Q: What are the target and the starting binder?

A: The target is a response regulator receiver domain-containing protein from Chitinophaga: MTVPDRKTLFLLIDDDDDDAYLFEEVLLQISPHVAFKCVANGKDALELLQAGNSDQPHIIFLDLNMPRMDGRECLMELKKNQQLQHIPVIIYTTSSHPNDIRQTLQNGALSFVTKPTNVKDLESILTTVVNHIDGNLSEALVGLKLSANMLNVVNTSNENGPIGRIQPFTHL

The starting design is a 64-residue minibinder: SLYAQFREASSRALNLMFDTYDKFVEENKDSASEEERQEFFKFLVPEFSTWRREQLELVKKLTQ

This is the structural model for those sequences.
């Protein structure tokens, strides 16, 4: 068993207490050594992160549908802030609307994941993040296989190269 | 590197998925409901995700 030198900190931004409870229960069952914080809206999250008196999270899970400041606004504020923009953000929401997926990925989200309807999918997501928080996370998320009704759309990094061995996606 | 090629191909594929969706919306703007547009998108995403997983597996095999 490997214990990190510093506790990995997960931040969940979600106003749904039941979703937050389940998330925390599964996360700590997988890895009791991580730290977890939850805030109920984007405004409180930004105040917490900008105060400068607490450790920054290693990763943020962000719900889109919240009162006051919804997650779309929160994402934009996180990615505009030079001190916060490096923190990976996974959109974690019940929305499956194509515009939400496209806009959040364009605005800097690492991936867009629909909230699971079963615990096994949540376990798979959180295990993948815990195991790869120190590197290769986007590739690990690409390799993640979830139930057929789940959406998991990962933003892969911007390195250039010719497409010689990789077939282009041409489906339709 | 092959991983760099994968990441570039994956980004292009993501853009193509959304372009395909946009084309469907435009070609059917008078005939497809919002629900039908979303169902078409839900058809596209598994094709993209499966292709991407398969390419990542290929890259892993070729770099081991």

Q: Where do they meet?

A: Two binder helices lie across a site that includes the target's helical residues P98, I101, R102, L105, E139 and V142, its strand from L151 to V154, and nearby loops. Residues numbered above 64 always belong to the target. All structures and outcomes here are computed predictions, untested by experiment. Each mutant is compared with the baseline, the best design so far.

Q: What does Y21I do to binding?

A: It greatly impairs predicted binding. In the first helix, Y21 rests against target P98, whereas isoleucine finds no lasting partner. Aromatic rings stack well on proline, and new contacts from the second helix apparently cannot replace that.

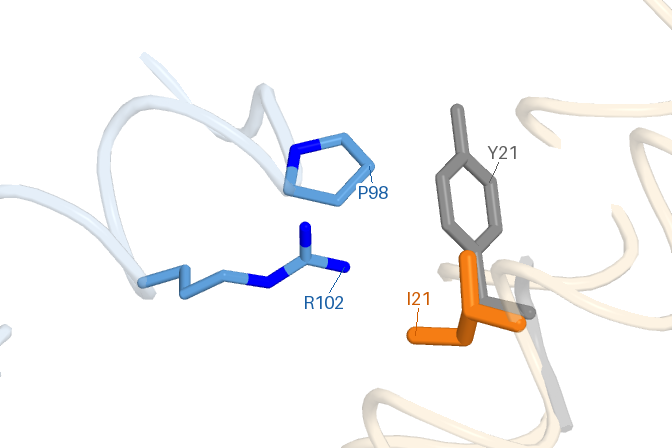
Y21I near target P98 and R102, with the old side chain gray, the new one orange and target residues blue. The close-ups each come from a single predicted structure, whose polar contacts are dashed; only those that persist from model to model count as bonds in the text.

Q: What is the expected outcome of F40I with L58Q?

A: Likely far weaker binding than the baseline. Both sit in the second helix, where position 40 has no stable target contact either way and L58 only grazes target R165. Losing that touch explains little; the edits might disturb the binder's own packing.

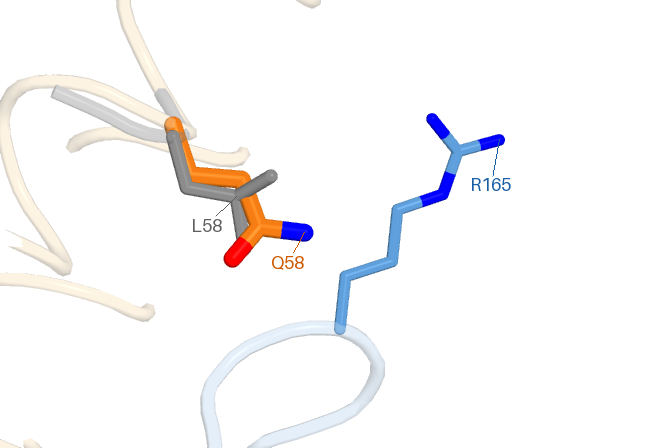
L58Q beside target R165.

Q: Should S10F with F41R be avoided?

A: Yes, predicted binding drops steeply, and no reliable pose emerges. In the baseline, S10 hydrogen-bonds to target T156, and F41 lies against P98 and I101. Either bulk in a small polar spot or charge on a nonpolar patch could be responsible.

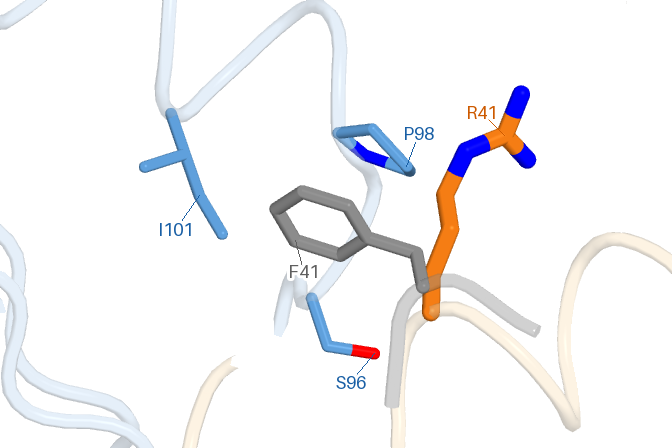
F41R overlaid on the earlier pose, with target S96, P98 and I101.

Q: What happens when the binder carries Y21K?

A: Binding probably deteriorates sharply, and the mutant cannot be placed with confidence. Like isoleucine, lysine lacks the ring that meets target P98, which suggests that the flat aromatic face matters.

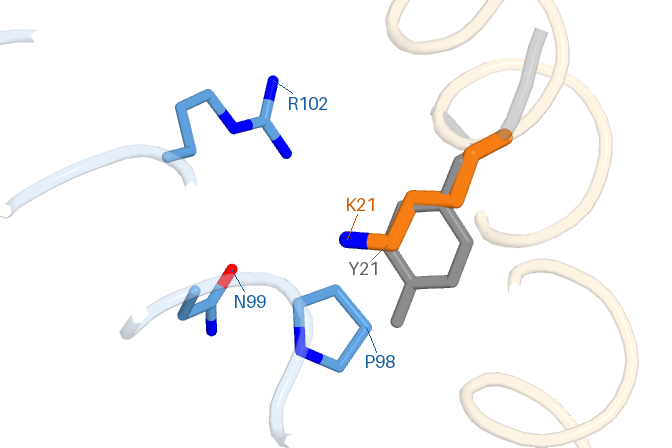
Y21K overlaid on the earlier pose, with target P98, N99 and R102.

Q: Does L44A help or hurt?

A: It hurts badly in the prediction. L44, in the second helix, has no persistent target contact, and alanine only brushes L172. Elsewhere, binder R7 loses its salt bridge to target E139, so the leucine may support the interface indirectly.

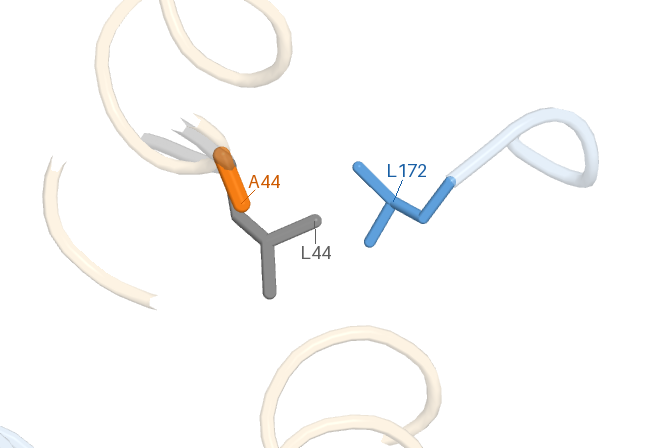
L44A near target L172.

Q: What do A4N and E8L do together?

A: They leave predicted binding about unchanged. Both first-helix positions start with faint contacts around target E159. N4 has no regular partner, while L8 settles against target I163 and binder L14 against L105. That nonpolar packing brings no clear gain, so the starting design remains the baseline.

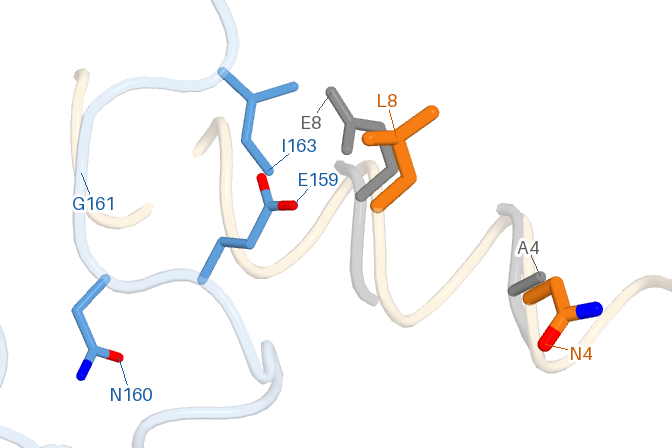
E8L and A4N beside target E159, N160, G161 and I163.

Q: How is S11H expected to compare?

A: Binding is likely improved. The first-helix serine hydrogen-bonds to the backbone of target T156, while histidine only skims T156 and S157, and the binder shifts position. These contacts do not explain the gain, though the new placement might. S11H enters the baseline.

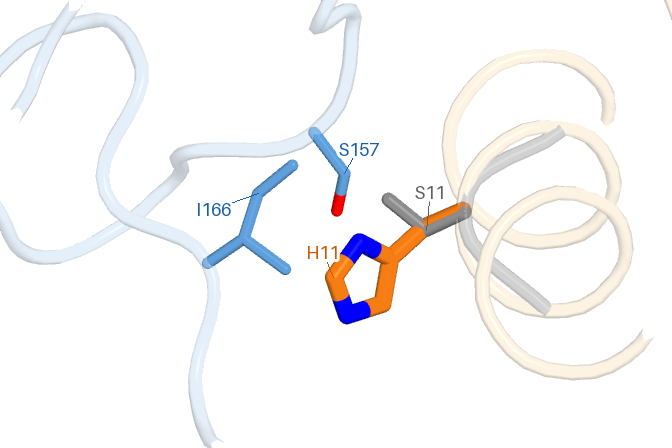
S11H with target S157 and I166, the old binder overlaid on the new pose.

Q: Is L14K an edit to avoid?

A: Yes, predicted binding falls drastically, with no trustworthy pose. L14, in the first helix, lightly touches target L105, V153 and F169. All are hydrophobic, so a charged amine is probably costly to bury there.

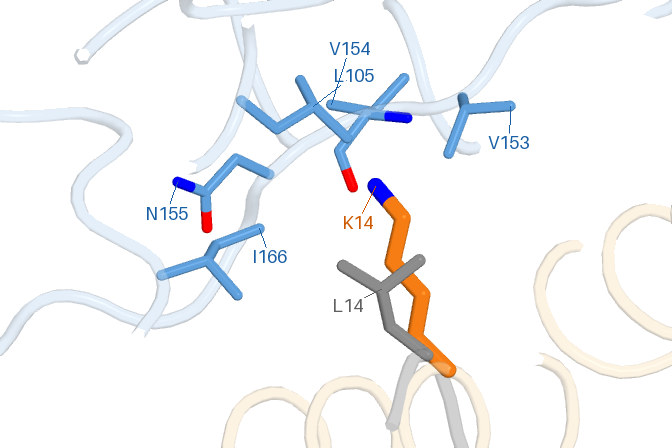
L14K overlaid on the earlier pose, with target L105, V153, V154, N155 and I166.

Q: What happens with H11Q and V45P?

A: Binding probably becomes much worse. Q11 leans more fully on target S157 than histidine does, and P45 keeps valine's contact with L151. Proline lacks a backbone NH and may distort the second helix, but its effect cannot be separated from that of losing histidine.

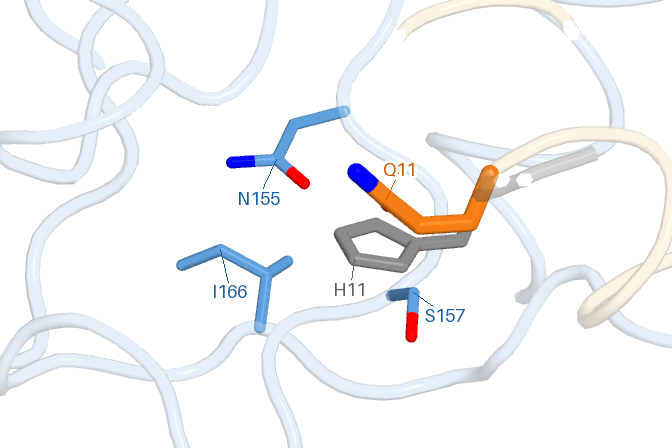
H11Q beside target N155, S157 and I166.

Q: Does R7T with D22Q help or hurt?

A: Neither, by prediction, and the baseline stands. Position 7 only grazes the target's T156 loop either way, while Q22 gives up aspartate's salt bridge to R102. The pose shifts, and binder D19 pairs with R102 and K60 with E139, which may compensate.

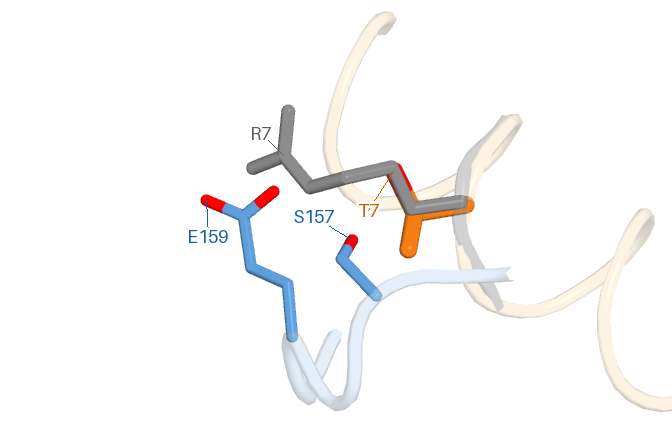
R7T with target S157 and E159, the old binder overlaid on the new pose.

Q: What do F41M and R52Y do to binding?

A: They severely impair it in the model. M41 keeps target P98 but loses I101. Further along the second helix, Y52 retains V142 and V154 and adds T156, but lacks arginine's hydrogen bond to the V154 backbone. The binder moves, and either edit could be the cause.

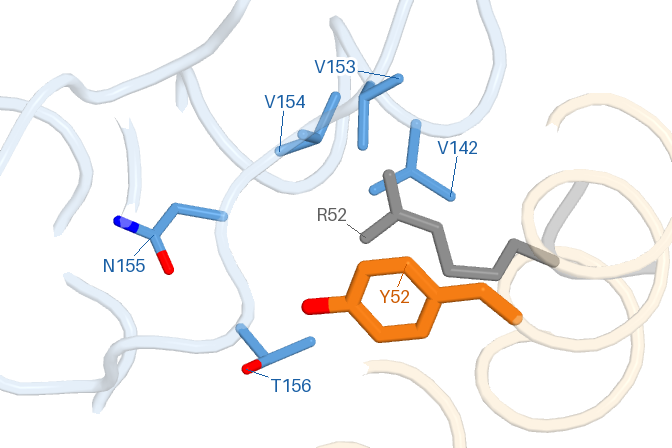
R52Y among target V142, V153, V154, N155 and T156.

Q: What is the expected outcome of L14F with R52Y?

A: Likely far below the baseline. F14 presses on target L105 and N155, but Y52 again lacks the V154 hydrogen bond. The pose changes, and binder R53 and L56 lose target K145 and V142, respectively. Suspicion falls on the shared tyrosine, although neither mutant isolates it.

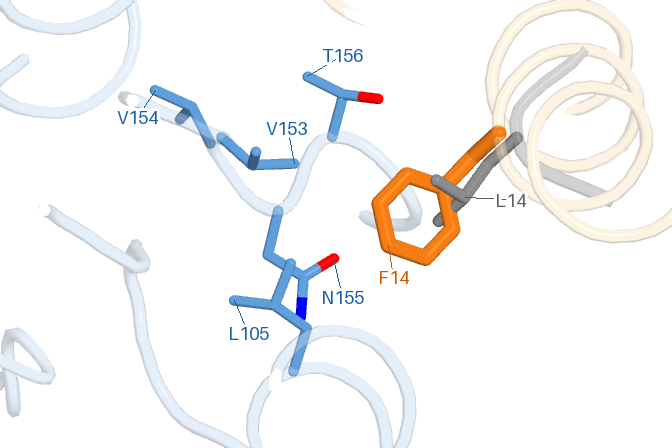
L14F with target L105 and V153 through T156, the old binder overlaid on the new pose.

Q: Should N15V be avoided?

A: Not necessarily; it is predicted to be neutral. As the pose shifts, this first-helix position trades a faint touch on target F169 for faint ones on I163 and G164. It seems peripheral, and the baseline keeps asparagine.

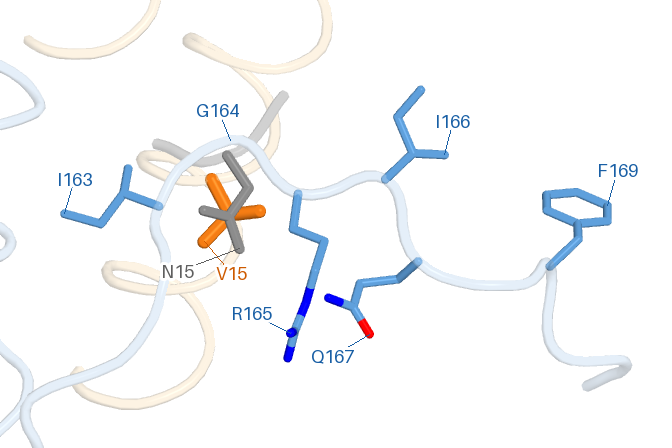
N15V near target I163 through Q167 and F169.

Q: What happens when the binder carries Y3R and R52Q?

A: Binding probably improves. Early in the first helix, Y3 hardly reaches target E139, whereas arginine lies against it and forms a salt bridge. Q52 keeps the V142 contact and the hydrogen bond to the V154 backbone, and binder L14 now packs against L105 and N155. Charge pairing is a plausible contributor, but the edits share the credit and both join the baseline.

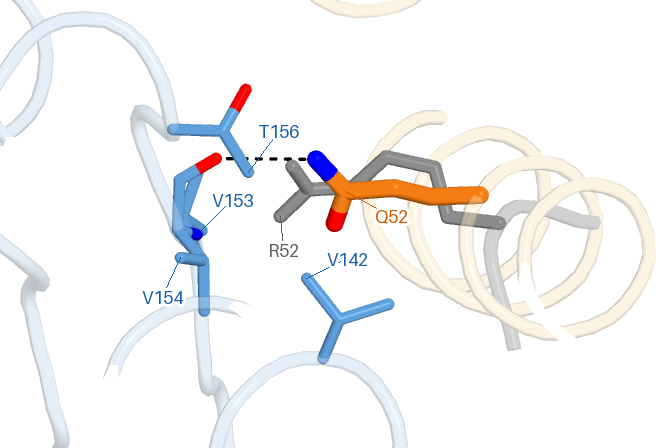
R52Q beside target V142, V153, V154 and T156.

Q: Does F18I help or hurt?

A: It hurts predicted binding greatly. From the first helix, F18 spans target I101 and R102, while isoleucine reaches only R102 and the pose slips. Being hydrophobic seems insufficient without the ring's reach.

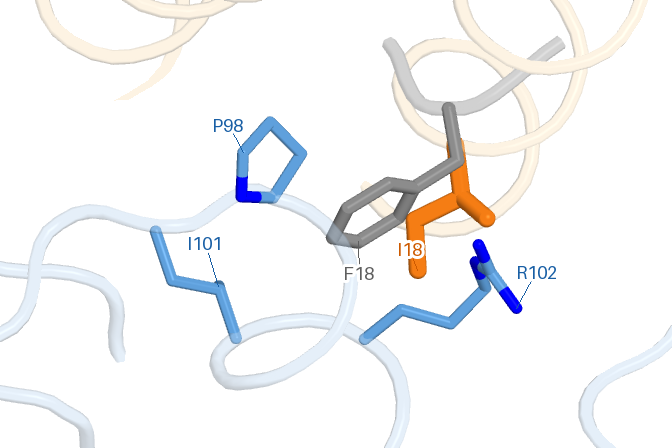
F18I beside target P98, I101 and R102.

Q: What do H11V and F18E do together?

A: They weaken modelled binding by a wide margin. H11, which now rests on target F169, gives way to a valine against S157. E18 forms a salt bridge with R102 but loses I101. That echoes F18I, although the histidine edit may also contribute.

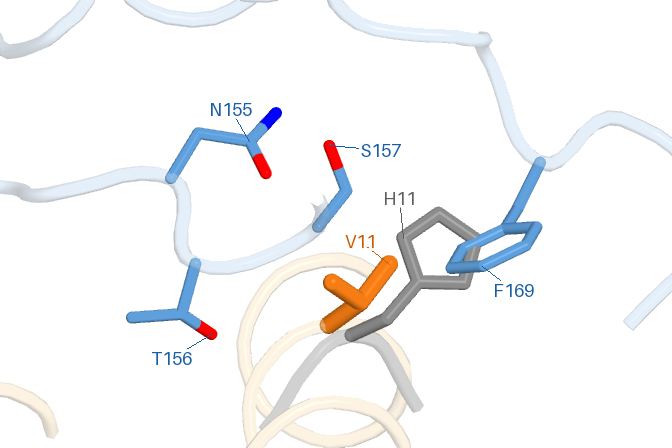
H11V with target N155, T156, S157 and F169.

Q: How is L56Q expected to compare?

A: Binding is likely impaired. Late in the second helix, glutamine keeps leucine's contacts with target E139 and V142 and adds a hydrogen bond to the E139 backbone, while binder R3 loses its packing on E139. A nonpolar side chain probably suits V142 better.

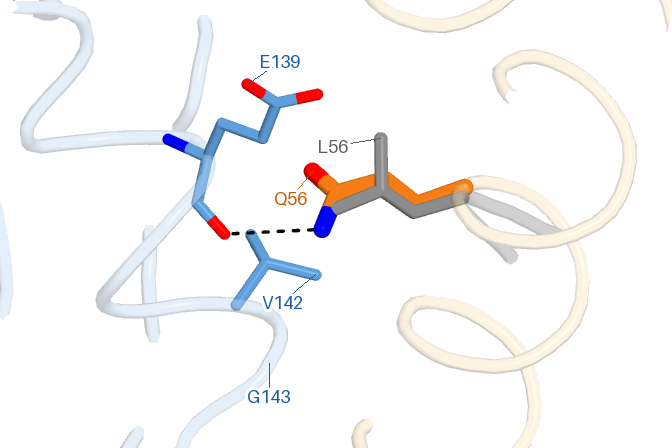
L56Q beside target E139, V142 and G143.

Q: Should N15K with S49N be avoided?

A: No, the pair boosts predicted binding and is carried forward. Position 15 has no sustained target contact either way, and N49, in the second helix, hydrogen-bonds to the target's N152 backbone just as serine does. Binder R7 and Q38 gain packing on T156 and H97, while R53 loses G143. The contacts do not show which edit helps, or why.

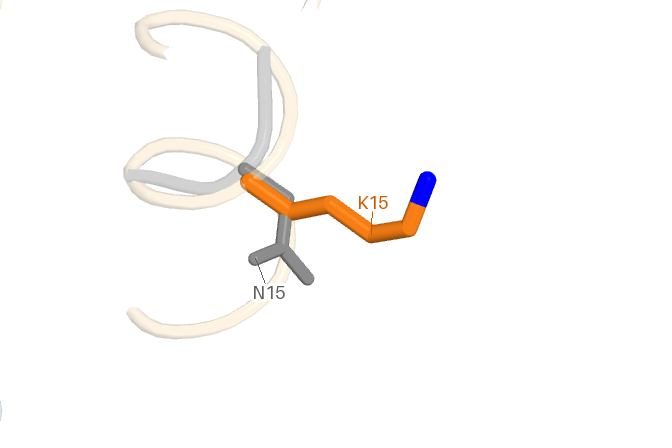
N15K, with no target residue close enough to be drawn.

Q: Which design is best overall?

A: The one carrying Y3R, S11H, N15K, S49N and R52Q. It is predicted to bind far better than the start, with a confidently modelled interface: SLRAQFREASHRALKLMFDTYDKFVEENKDSASEEERQEFFKFLVPEFNTWQREQLELVKKLTQ

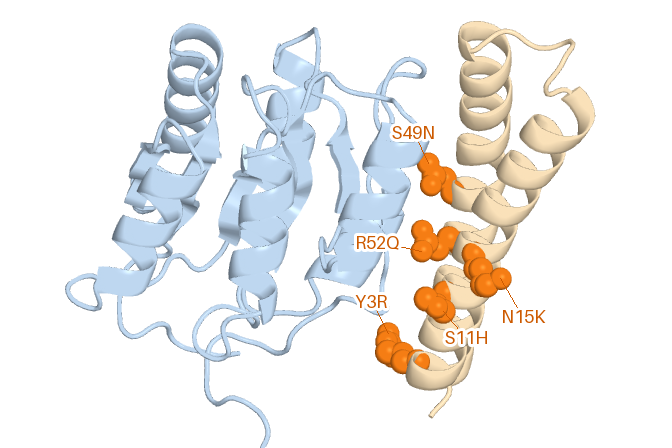
The final complex, with the target pale blue, the binder pale orange and side chains that differ from the start as orange spheres.

Q: What does this target want from a binder?

A: The predictions favor aromatic rings over the target's P98, I101 and R102 patch: Y21, F18 and, on less direct evidence, F41. They favor nonpolar side chains at binder 14, facing L105, and 56, facing V142. Histidine is preferred to serine at 11, for unclear reasons.

Among polar contacts, they favor R3 paired with target E139, and N49 and Q52 hydrogen-bonding to the strand backbone at N152 and V154, though each comes from a double edit. Binder positions 4, 7, 8, 15 and 22 look more tolerant.

The predictions argue against removing the rings at 18 and 21, putting charge at 14, making 56 polar or trimming L44. More tentatively, they disfavor proline at 45, tyrosine at 52 and replacing F40 and L58 together. A new salt bridge or hydrogen bond does not appear to repay lost nonpolar packing here.